# A nanobody on the helical face of an HPt domain

The surface covered by this nanobody was a mostly helical face of an HPt domain-containing protein from unclassified Lachnospiraceae. One long helix ran through the site, offering acidic, polar and hydrophobic side chains, with neighboring helices on either side. All structures and binding outcomes here were predictions, with no affinity measurements behind them.

Target sequence: MTVQEFYEEVGGDYNDIMSRLRTEERIKKFAGMFTRDESYNTLIRCVNEGDADEAFRAAHTMKGMCQNMAFTRLYQSSHAITEILRGKDMDGAKQMLDTVTEDYNIVIAGIQKLLA

Starting nanobody: QVQLVESGGGLVQAGGSLRLSCAASGFISRGSVTAWYRQAPGKEREWVAAITKRSGYTRYADSVKGRFTISRDNAKNTVYLQMNSLKPEDTAVYYCNVFDSDLRGRQGNYWGQGTQVTVSA

The two are predicted to dock like this:
């Protein structure tokens, strides 16, 4: 799987990421780091436990990483849940979890194929 | 555990059609992503199409856009790949893949055994 095919699969912006990271080797390196980050797991746990402050910080961190990696689809859902959590709307955040998880799974499944 | 069974492969003449099925057994969460991959002899496995369970969001490789349609039947826990206007270049083993990560932290990456598609000139 090429890096360009990977960005098609995950709904990301290949031209943006290539313009910033310049090499496919760097993109693969940072994609691997994305899979090891704990922000997604922290977000899920903290929304389920009702910890609004930690959930917000986790969502905000994941949004930033998605922006850095040009993962546009997951960025959009991460941004949406970040704003819901900024307003401390925990019911809204819970309702958004399935969307975030779906977009996260698209990205993680793609990274596993890219780095296989 | 989740098991995937592909079916619907076969021999078809160029311009013809086939419909592949990927039937899943076991629990698959709403957040799962199902994809079709293919591998021609001497080539690397390539992504063909994907669909999500919850939203039904579809994506296609450029080489199959307009010819292939991925769909799902949630009641049967089955994903389909309708392949139209088949070309000899579509000859490959087609694999079903499910990536699943639920809200309780369970993850799984499952592959079927593959089904052969052969398109004759």
């Amino acid at each position: 799987m090429t890096v360009q095919e990977f960005y098609e699969e995950v709904g990301g912006d290949y031209n943006d990421i290539m313009s910033r990271l310049r090499t496919e080797e760097r993109i693969k390196k940072f994609a691997g780091m994305f899979t090891r980050d704990e922000s997604y797991n922290t977000l899920i746990r903290c929304v389920n436990e009702g910890d609004a402050d930690e959930a917000f910080r986790a969502a905000h961190t994941m949004k930033g990483m998605c922006q850095n990696m040009a993962f546009t689809r997951l960025y959009q859902s991460s941004h949406a849940i970040t704003e819901i959590l900024r307003g401390k709307d925990m019911d809204g955040a819970k309702q958004m979890l399935d969307t975030v998880t779906e977009d996260y799974n698209i990205v993680i499944a793609g990274i596993q194929k890219l780095l296989a | 555990q989740v098991q995937l069974v592909e079916s619907g492969g076969g021999l078809v003449q160029a311009g013809g059609s086939l419909r592949l099925s990927c039937a899943a057994s076991g629990f698959i969460s709403r957040g799962s992503v199902t994809a079709w991959y293919r591998q021609a002899p001497g080539k690397e496995r390539e992504w063909v199409a994907a669909i999500t369970k919850r939203s039904g969001y579809t994506r296609y490789a450029d080489s199959v856009k307009g010819r292939f349609t991925i769909s799902r039947d949630n009641a049967k826990n089955t994903v389909y790949l309708q392949m139209n206007s088949l070309k000899p270049e579509d000859t490959a083993v087609y694999y079903c893949n499910v990536f699943d990560s639920d809200l309780r932290g369970r993850q799984g990456n499952y592959w079927g055994q593959g089904t052969q598609v052969t398109v004759s000139a």

Residues are numbered sequentially along each chain, without an antibody numbering scheme. At the start, the binder's CDR1 and CDR2 loops met the target around D98, E102 and I106. CDR3 stretched from target I44 to Q112, and the framework reached target E8, E9 and K113. Each trial altered the best design so far, called the working design, and every change refers to a binder residue.

## The CDR3 tip and the CDR2 loop

Trial 1 made L103P in CDR3, and the prediction, in a word, was better. The leucine had rested against target I44, L97 and T101, whereas the proline lay against Y40 and I44. Nearby, binder S101 gained a hydrogen bond to target N105, and binder D102 settled against target T101, though close to the like charge of D98. Proline restricts the backbone and may have favored this arrangement of the loop. L103P entered the working design.

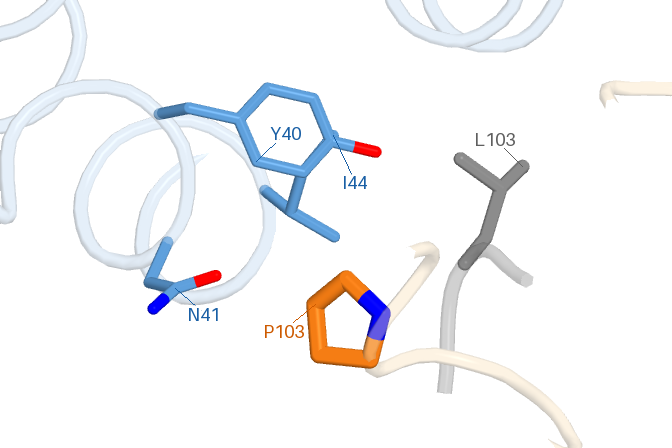
L103P near target Y40, N41 and I44, with the old binder laid onto the new pose, the old side chain gray, the new one orange and target residues blue. Throughout, dashed lines are the polar contacts of just the one model drawn; the discussion ignores those that don't recur across predictions.

Trial 2 combined S55V and Y57L in CDR2 with R104N in CDR3, making a far poorer predicted binder than the working design. Binder S55 had hydrogen-bonded to target E102, Y57 had leaned on target R73 and I106, and R104 had touched target I44 and L97 while forming a salt bridge with D98. The variant could not be placed reliably on the target, so none of the changes could be singled out.

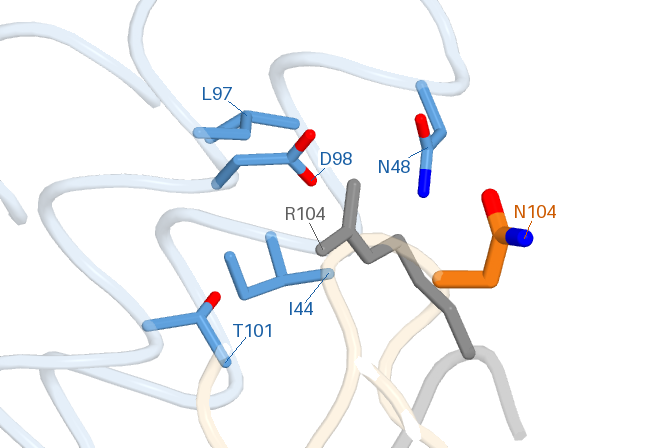
R104N near target I44, L97 and D98.

Trial 3 introduced S55H, Y57L and D102S, which produced a large loss in predicted binding, again with no dependable complex. Removing the binder's aspartate should have eased repulsion from target D98. Any such relief may have been outweighed by replacing the small hydroxyl beside target E102 and the aromatic ring over I106.

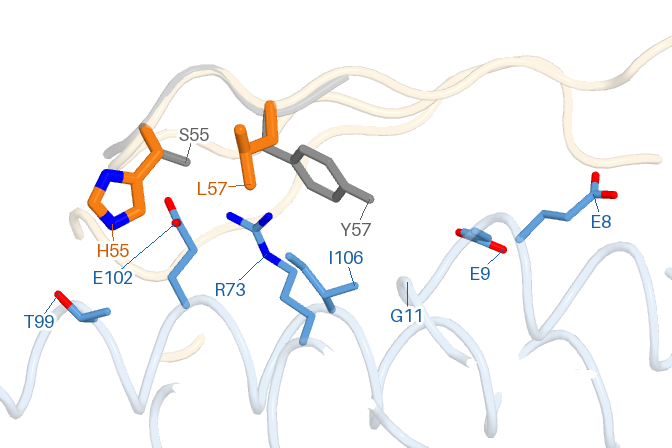
Y57L and S55H near target R73, E102 and I106, with the variant laid onto the earlier design's pose.

## Around target N105

In trial 4, with F99Y in place in CDR3, predicted binding fell sharply. The phenylalanine had covered target N105, I108, A109 and Q112. Tyrosine adds only a hydroxyl to that ring, yet the binding mode became uncertain, a result the contacts did not explain.

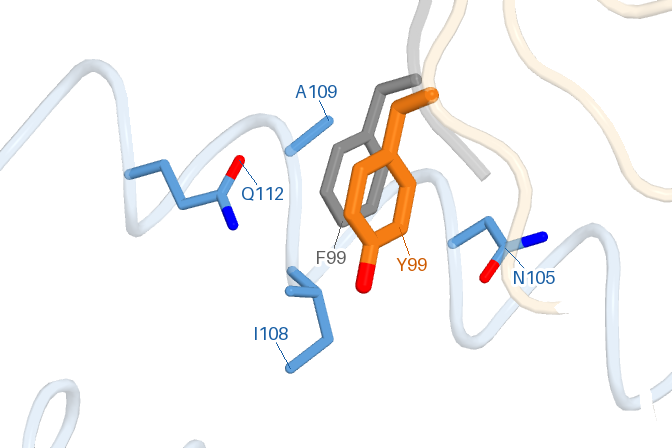
F99Y beside target N105, I108, A109 and Q112.

Trial 5 tested G31A in CDR1, and binding was expected to decrease greatly relative to the working design. The glycine's backbone had hydrogen-bonded to target N105. Alanine can make the same bond, so the contacts left it unclear why no convincing complex emerged.

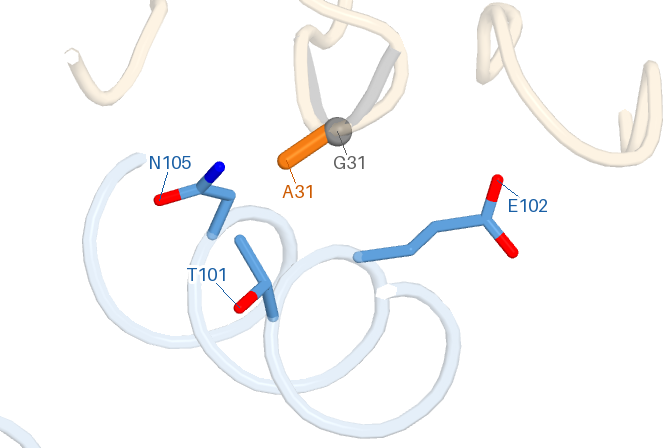
G31A near target T101, E102 and N105, with the variant laid onto the earlier design's pose.

Trial 6 tried S101R in CDR3, and the one-word forecast was worse. The arginine reached target Y40 and Y104 and hydrogen-bonded to N41, but gave up the serine's hydrogen bonds to target N105. Binder P103 also left target Y40, and binder D102 left target T101. Despite new hydrogen bonds from binder Y37 to target K113 and from R59 to the target's E9 backbone, the longer side chain seemed to disturb this version of the loop. The working design kept its serine.

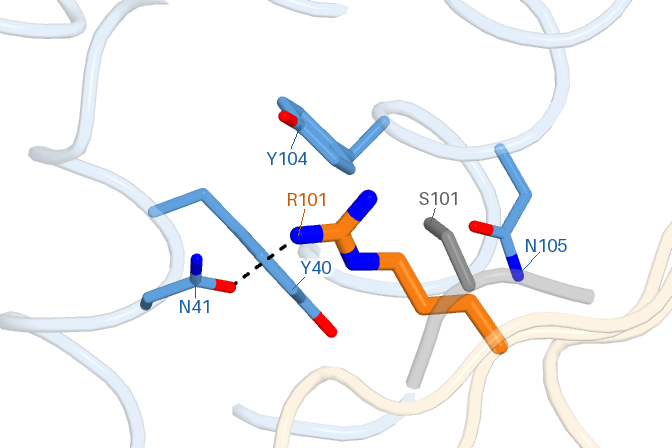
S101R among target Y40, N41, Y104 and N105.

## The long helix and its flanks

Trial 7 paired P103V with R104D, yielding a much weaker predicted binder with no trustworthy placement. The proline had contacted target Y40 and I44, and the arginine had paired with target D98. An aspartate there would face a like charge, a plausible cost that could not be separated from the loss of the proline.

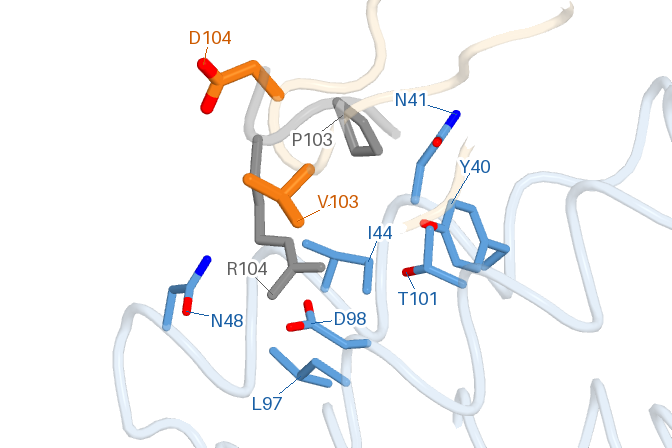
P103V and R104D near target Y40, I44, L97 and D98, with the variant laid onto the earlier design's pose.

Trial 8 brought in Y57G and R104Y, producing a steep loss in computed binding. Glycine left no side chain to cover target R73 and I106, and tyrosine could not reproduce the salt bridge to target D98. Either might have been why the model found no settled position for the binder.

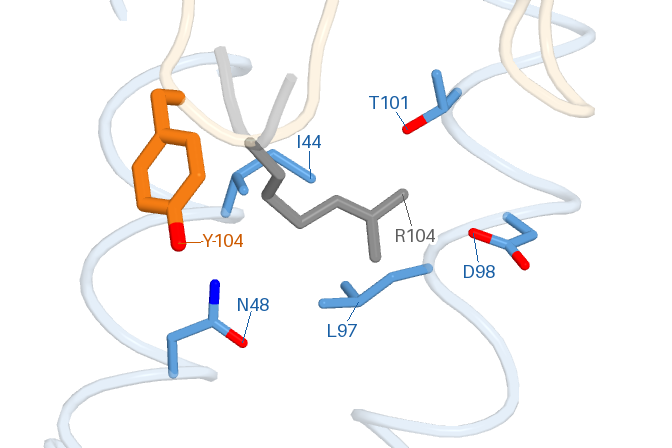
R104Y near target I44, L97 and D98, with the variant laid onto the earlier design's pose.

Trial 9 put V33I into CDR1, and predicted binding dropped a long way. The valine had sat against target N105 and I106, in the middle of the site. Isoleucine is just one carbon larger, so the fit may have been tight, although no reliable structure was available to show a clash.

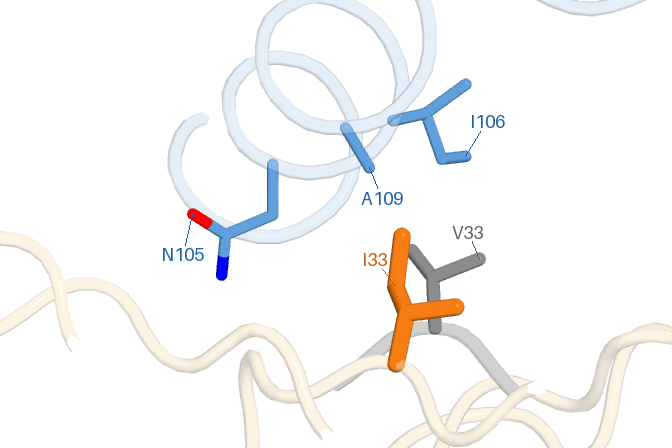
V33I beside target N105, I106 and A109.

With F99A, in trial 10, binding was expected to decline steeply from that of the working design. Alanine is too short to span the target surface from N105 across I108 and A109 to Q112. Losing that cover probably contributed to the lack of a well-defined complex.

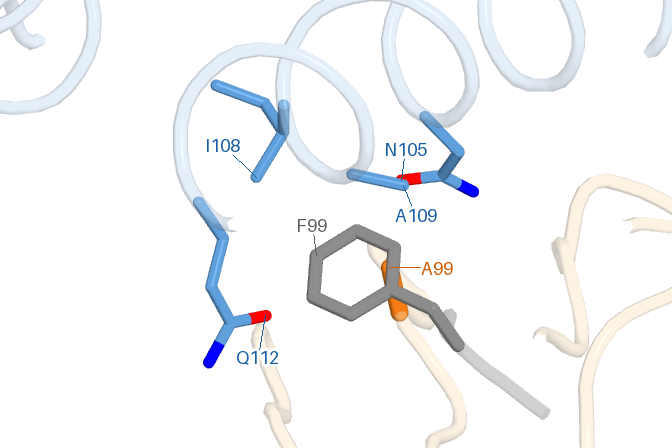
F99A beside target N105, I108, A109 and Q112.

Trial 11 joined S55A to D100F in CDR3, and the prediction was much worse. Binder S55 had hydrogen-bonded to target E102, and binder D100 to target N105. Neither new side chain can form such a bond, and the binder's placement became doubtful. The serine hydroxyl may have mattered, but it was never changed alone.

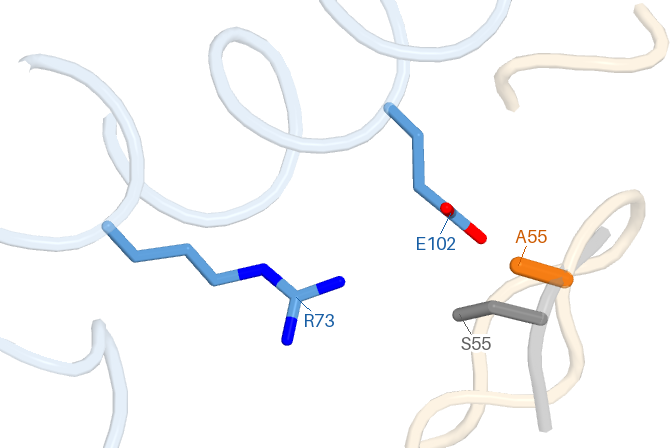
S55A near target R73 and E102.

Trial 12 combined R54Q and R59D in CDR2 with N97D in CDR3, making a far poorer predicted binder. Binder R54 had formed a salt bridge with target E102, R59 had lain against target E8 and E9, and N97 had only grazed target K113. No credible complex resulted. Together the changes made the binder more negative against a largely acidic surface, with D59 a likely source of repulsion.

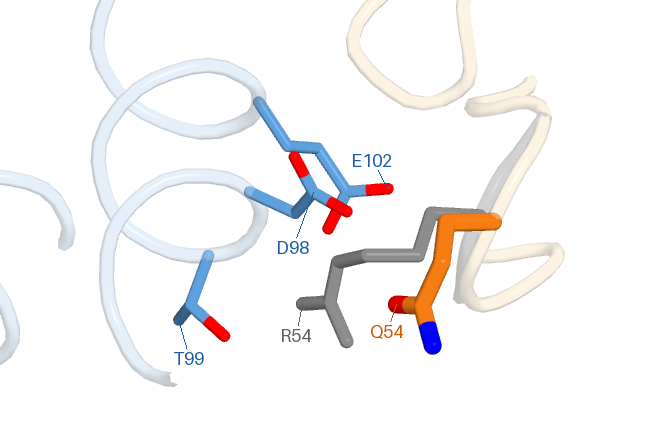
R54Q near target D98, T99 and E102, with the variant laid onto the earlier design's pose.

Trial 13 introduced D102K alone and produced a large predicted loss in binding. The aspartate had rested on target T101, close to D98, so a positive charge might have seemed a better match. Instead the binder lost its defined position, which charge pairing did not explain.

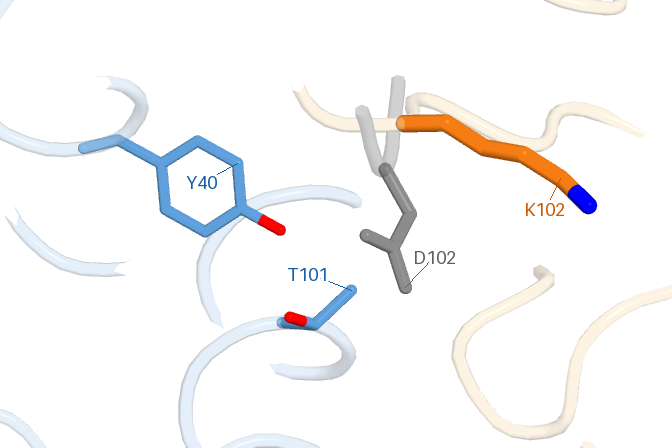
D102K near target Y40 and T101.

## The acidic patch and the aromatic residues

In trial 14, with G31T, R54L and P103L in place, predicted binding rose. Threonine kept the backbone hydrogen bond to target N105 and added contact with target D98, T101 and E102. Leucine at binder position 54 gave up the salt bridge to target E102 and the contact with T99, but still lay against D98 and E102 and kept its backbone bond to E102. The restored L103 returned to target I44, L97 and T101.

Elsewhere, binder S55 gained a hydrogen bond to target R73, and binder D102 no longer sat close to target D98, while binder S101 lost a hydrogen bond to N105. A closer fit around the acidic patch may have outweighed the lost salt bridge, though no change could be credited alone. All three were carried forward.

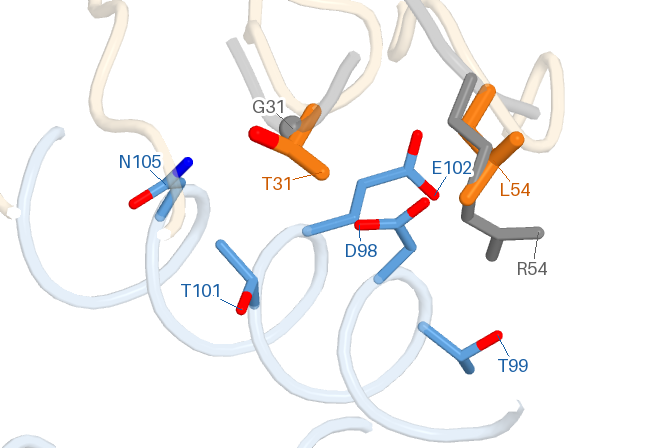
R54L and G31T near target D98, T101, E102 and N105.

Trial 15 combined F99Y and S101R, and binding was expected to increase over the working design. The tyrosine covered target N105, I108, A109 and Q112, just as phenylalanine had. The arginine lay against target Y40 and Y104 and hydrogen-bonded to N41, this time keeping the backbone bond to N105.

Each change had lowered predicted binding when tried alone on the earlier design. Perhaps the loop accommodated arginine more easily with leucine at binder position 103, but the pairing itself or the new residues at 31 and 54 could also have mattered. Both changes joined the working design.

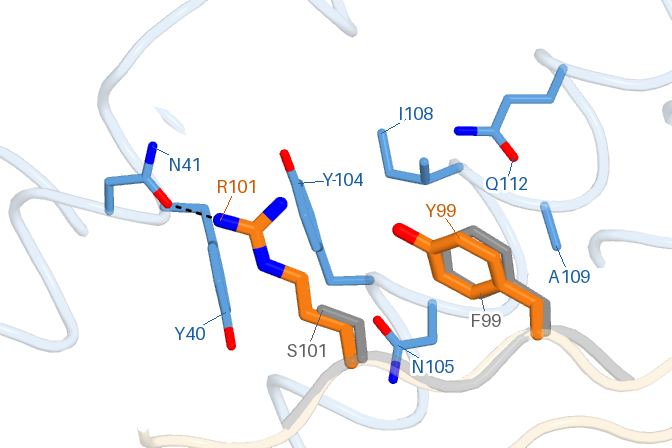
F99Y and S101R near target Y40, N41, Y104, N105, I108 and Q112.

Trial 16 made T31R and L54R, and the computed verdict was far worse. Binder R31 formed a salt bridge with target D98, and R54 formed one with target E102 and hydrogen-bonded to T99. However, position 31 lost contact with target E102, and position 54 lost its contact with D98 and its backbone bond to E102. The hydrogen bonds from binder S55 to target R73 and from R59 to the target's E9 backbone also disappeared. Exposed salt bridges compete with water, and these apparently did not repay the disturbed fit.

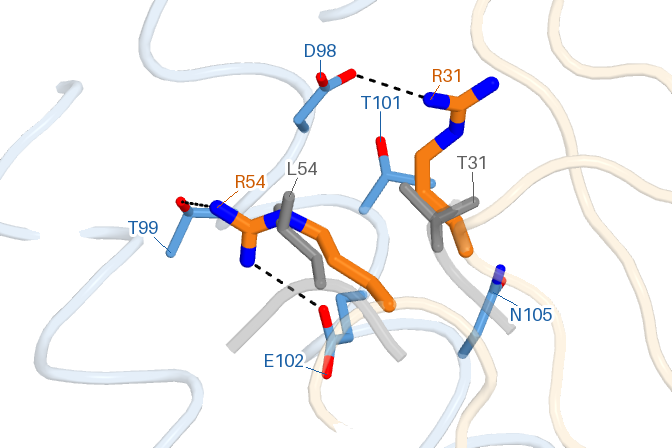
T31R and L54R near target D98, T99, T101 and E102.

Trial 17 paired Y57T with R101T, making a much poorer predicted binder. Threonine at binder position 57 hydrogen-bonded to target R73 but no longer reached I106. At binder position 101, threonine bonded to target N105 but left Y40, N41 and Y104 behind. Framework contacts from binder Y37 to target E9 and from W47 to target E8 were lost too, suggesting that the shorter side chains let the whole binder shift.

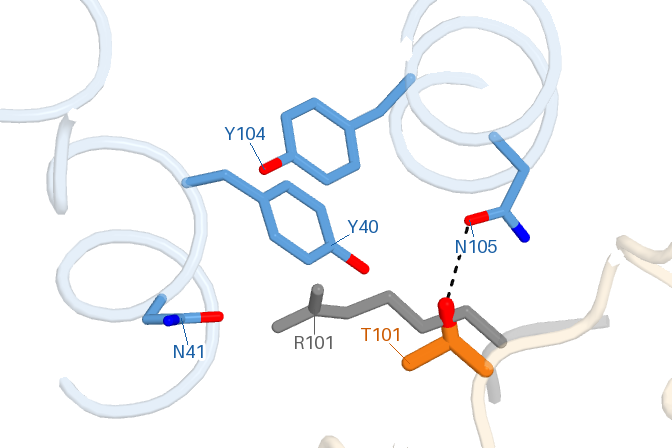
R101T near target Y40, N41, Y104 and N105.

Trial 18 introduced L54F and Y99Q, which produced a heavy loss in predicted binding and left the binding mode unresolved. Phenylalanine brought a rigid ring to where leucine had met target D98, while glutamine removed the ring over target I108 and A109. The latter echoed F99A, though either change could have been responsible.

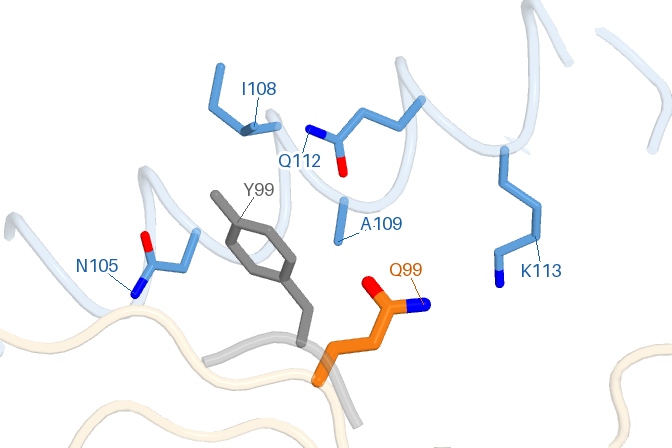
Y99Q near target N105, I108, A109 and Q112.

## The whole interface

The best design was the one from trial 15, carrying G31T, R54L, F99Y and S101R, with position 103 back at its original leucine. It was predicted to bind far better than the starting nanobody, and its interface was modelled with confidence.

Final nanobody: QVQLVESGGGLVQAGGSLRLSCAASGFISRTSVTAWYRQAPGKEREWVAAITKLSGYTRYADSVKGRFTISRDNAKNTVYLQMNSLKPEDTAVYYCNVYDRDLRGRQGNYWGQGTQVTVSA

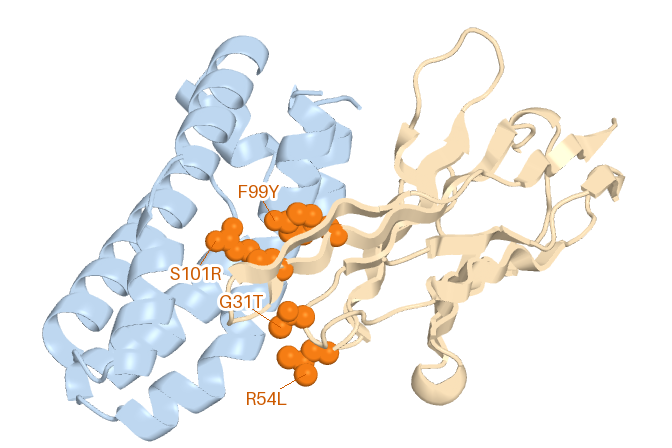
The whole final complex, with the target pale blue, the binder pale orange and side chains that differ from the start shown as orange spheres.

The predictions favored a binder that fitted closely along the target helix from D98 to K113. Around target N105, they favored backbone hydrogen bonds from binder positions 31 and 101, valine at 33, and an aromatic ring at 99 over target I108 and A109. At the target's acidic D98 and E102, the preferred combination was threonine at binder position 31 and leucine at 54, with R30 supplying a salt bridge and S55 supplying hydrogen bonds.

On the flanks, the best model kept binder Y57 over target R73 and I106, with Y37, W47 and R59 meeting target E8 and E9. Binder R101 reached target Y40, N41 and Y104, and L103 covered target L97 and T101. The benefit of Y99 and R101 appeared only together and in the later design.

The predictions argued against losing the ring at binder position 99 or enlarging V33, and against combinations that replaced S55 or Y57 or added negative charge facing the target's acidic residues. They also discouraged adding positive charge simply because an acid was nearby, since the arginine pair at binder positions 31 and 54 formed salt bridges and still lowered predicted binding.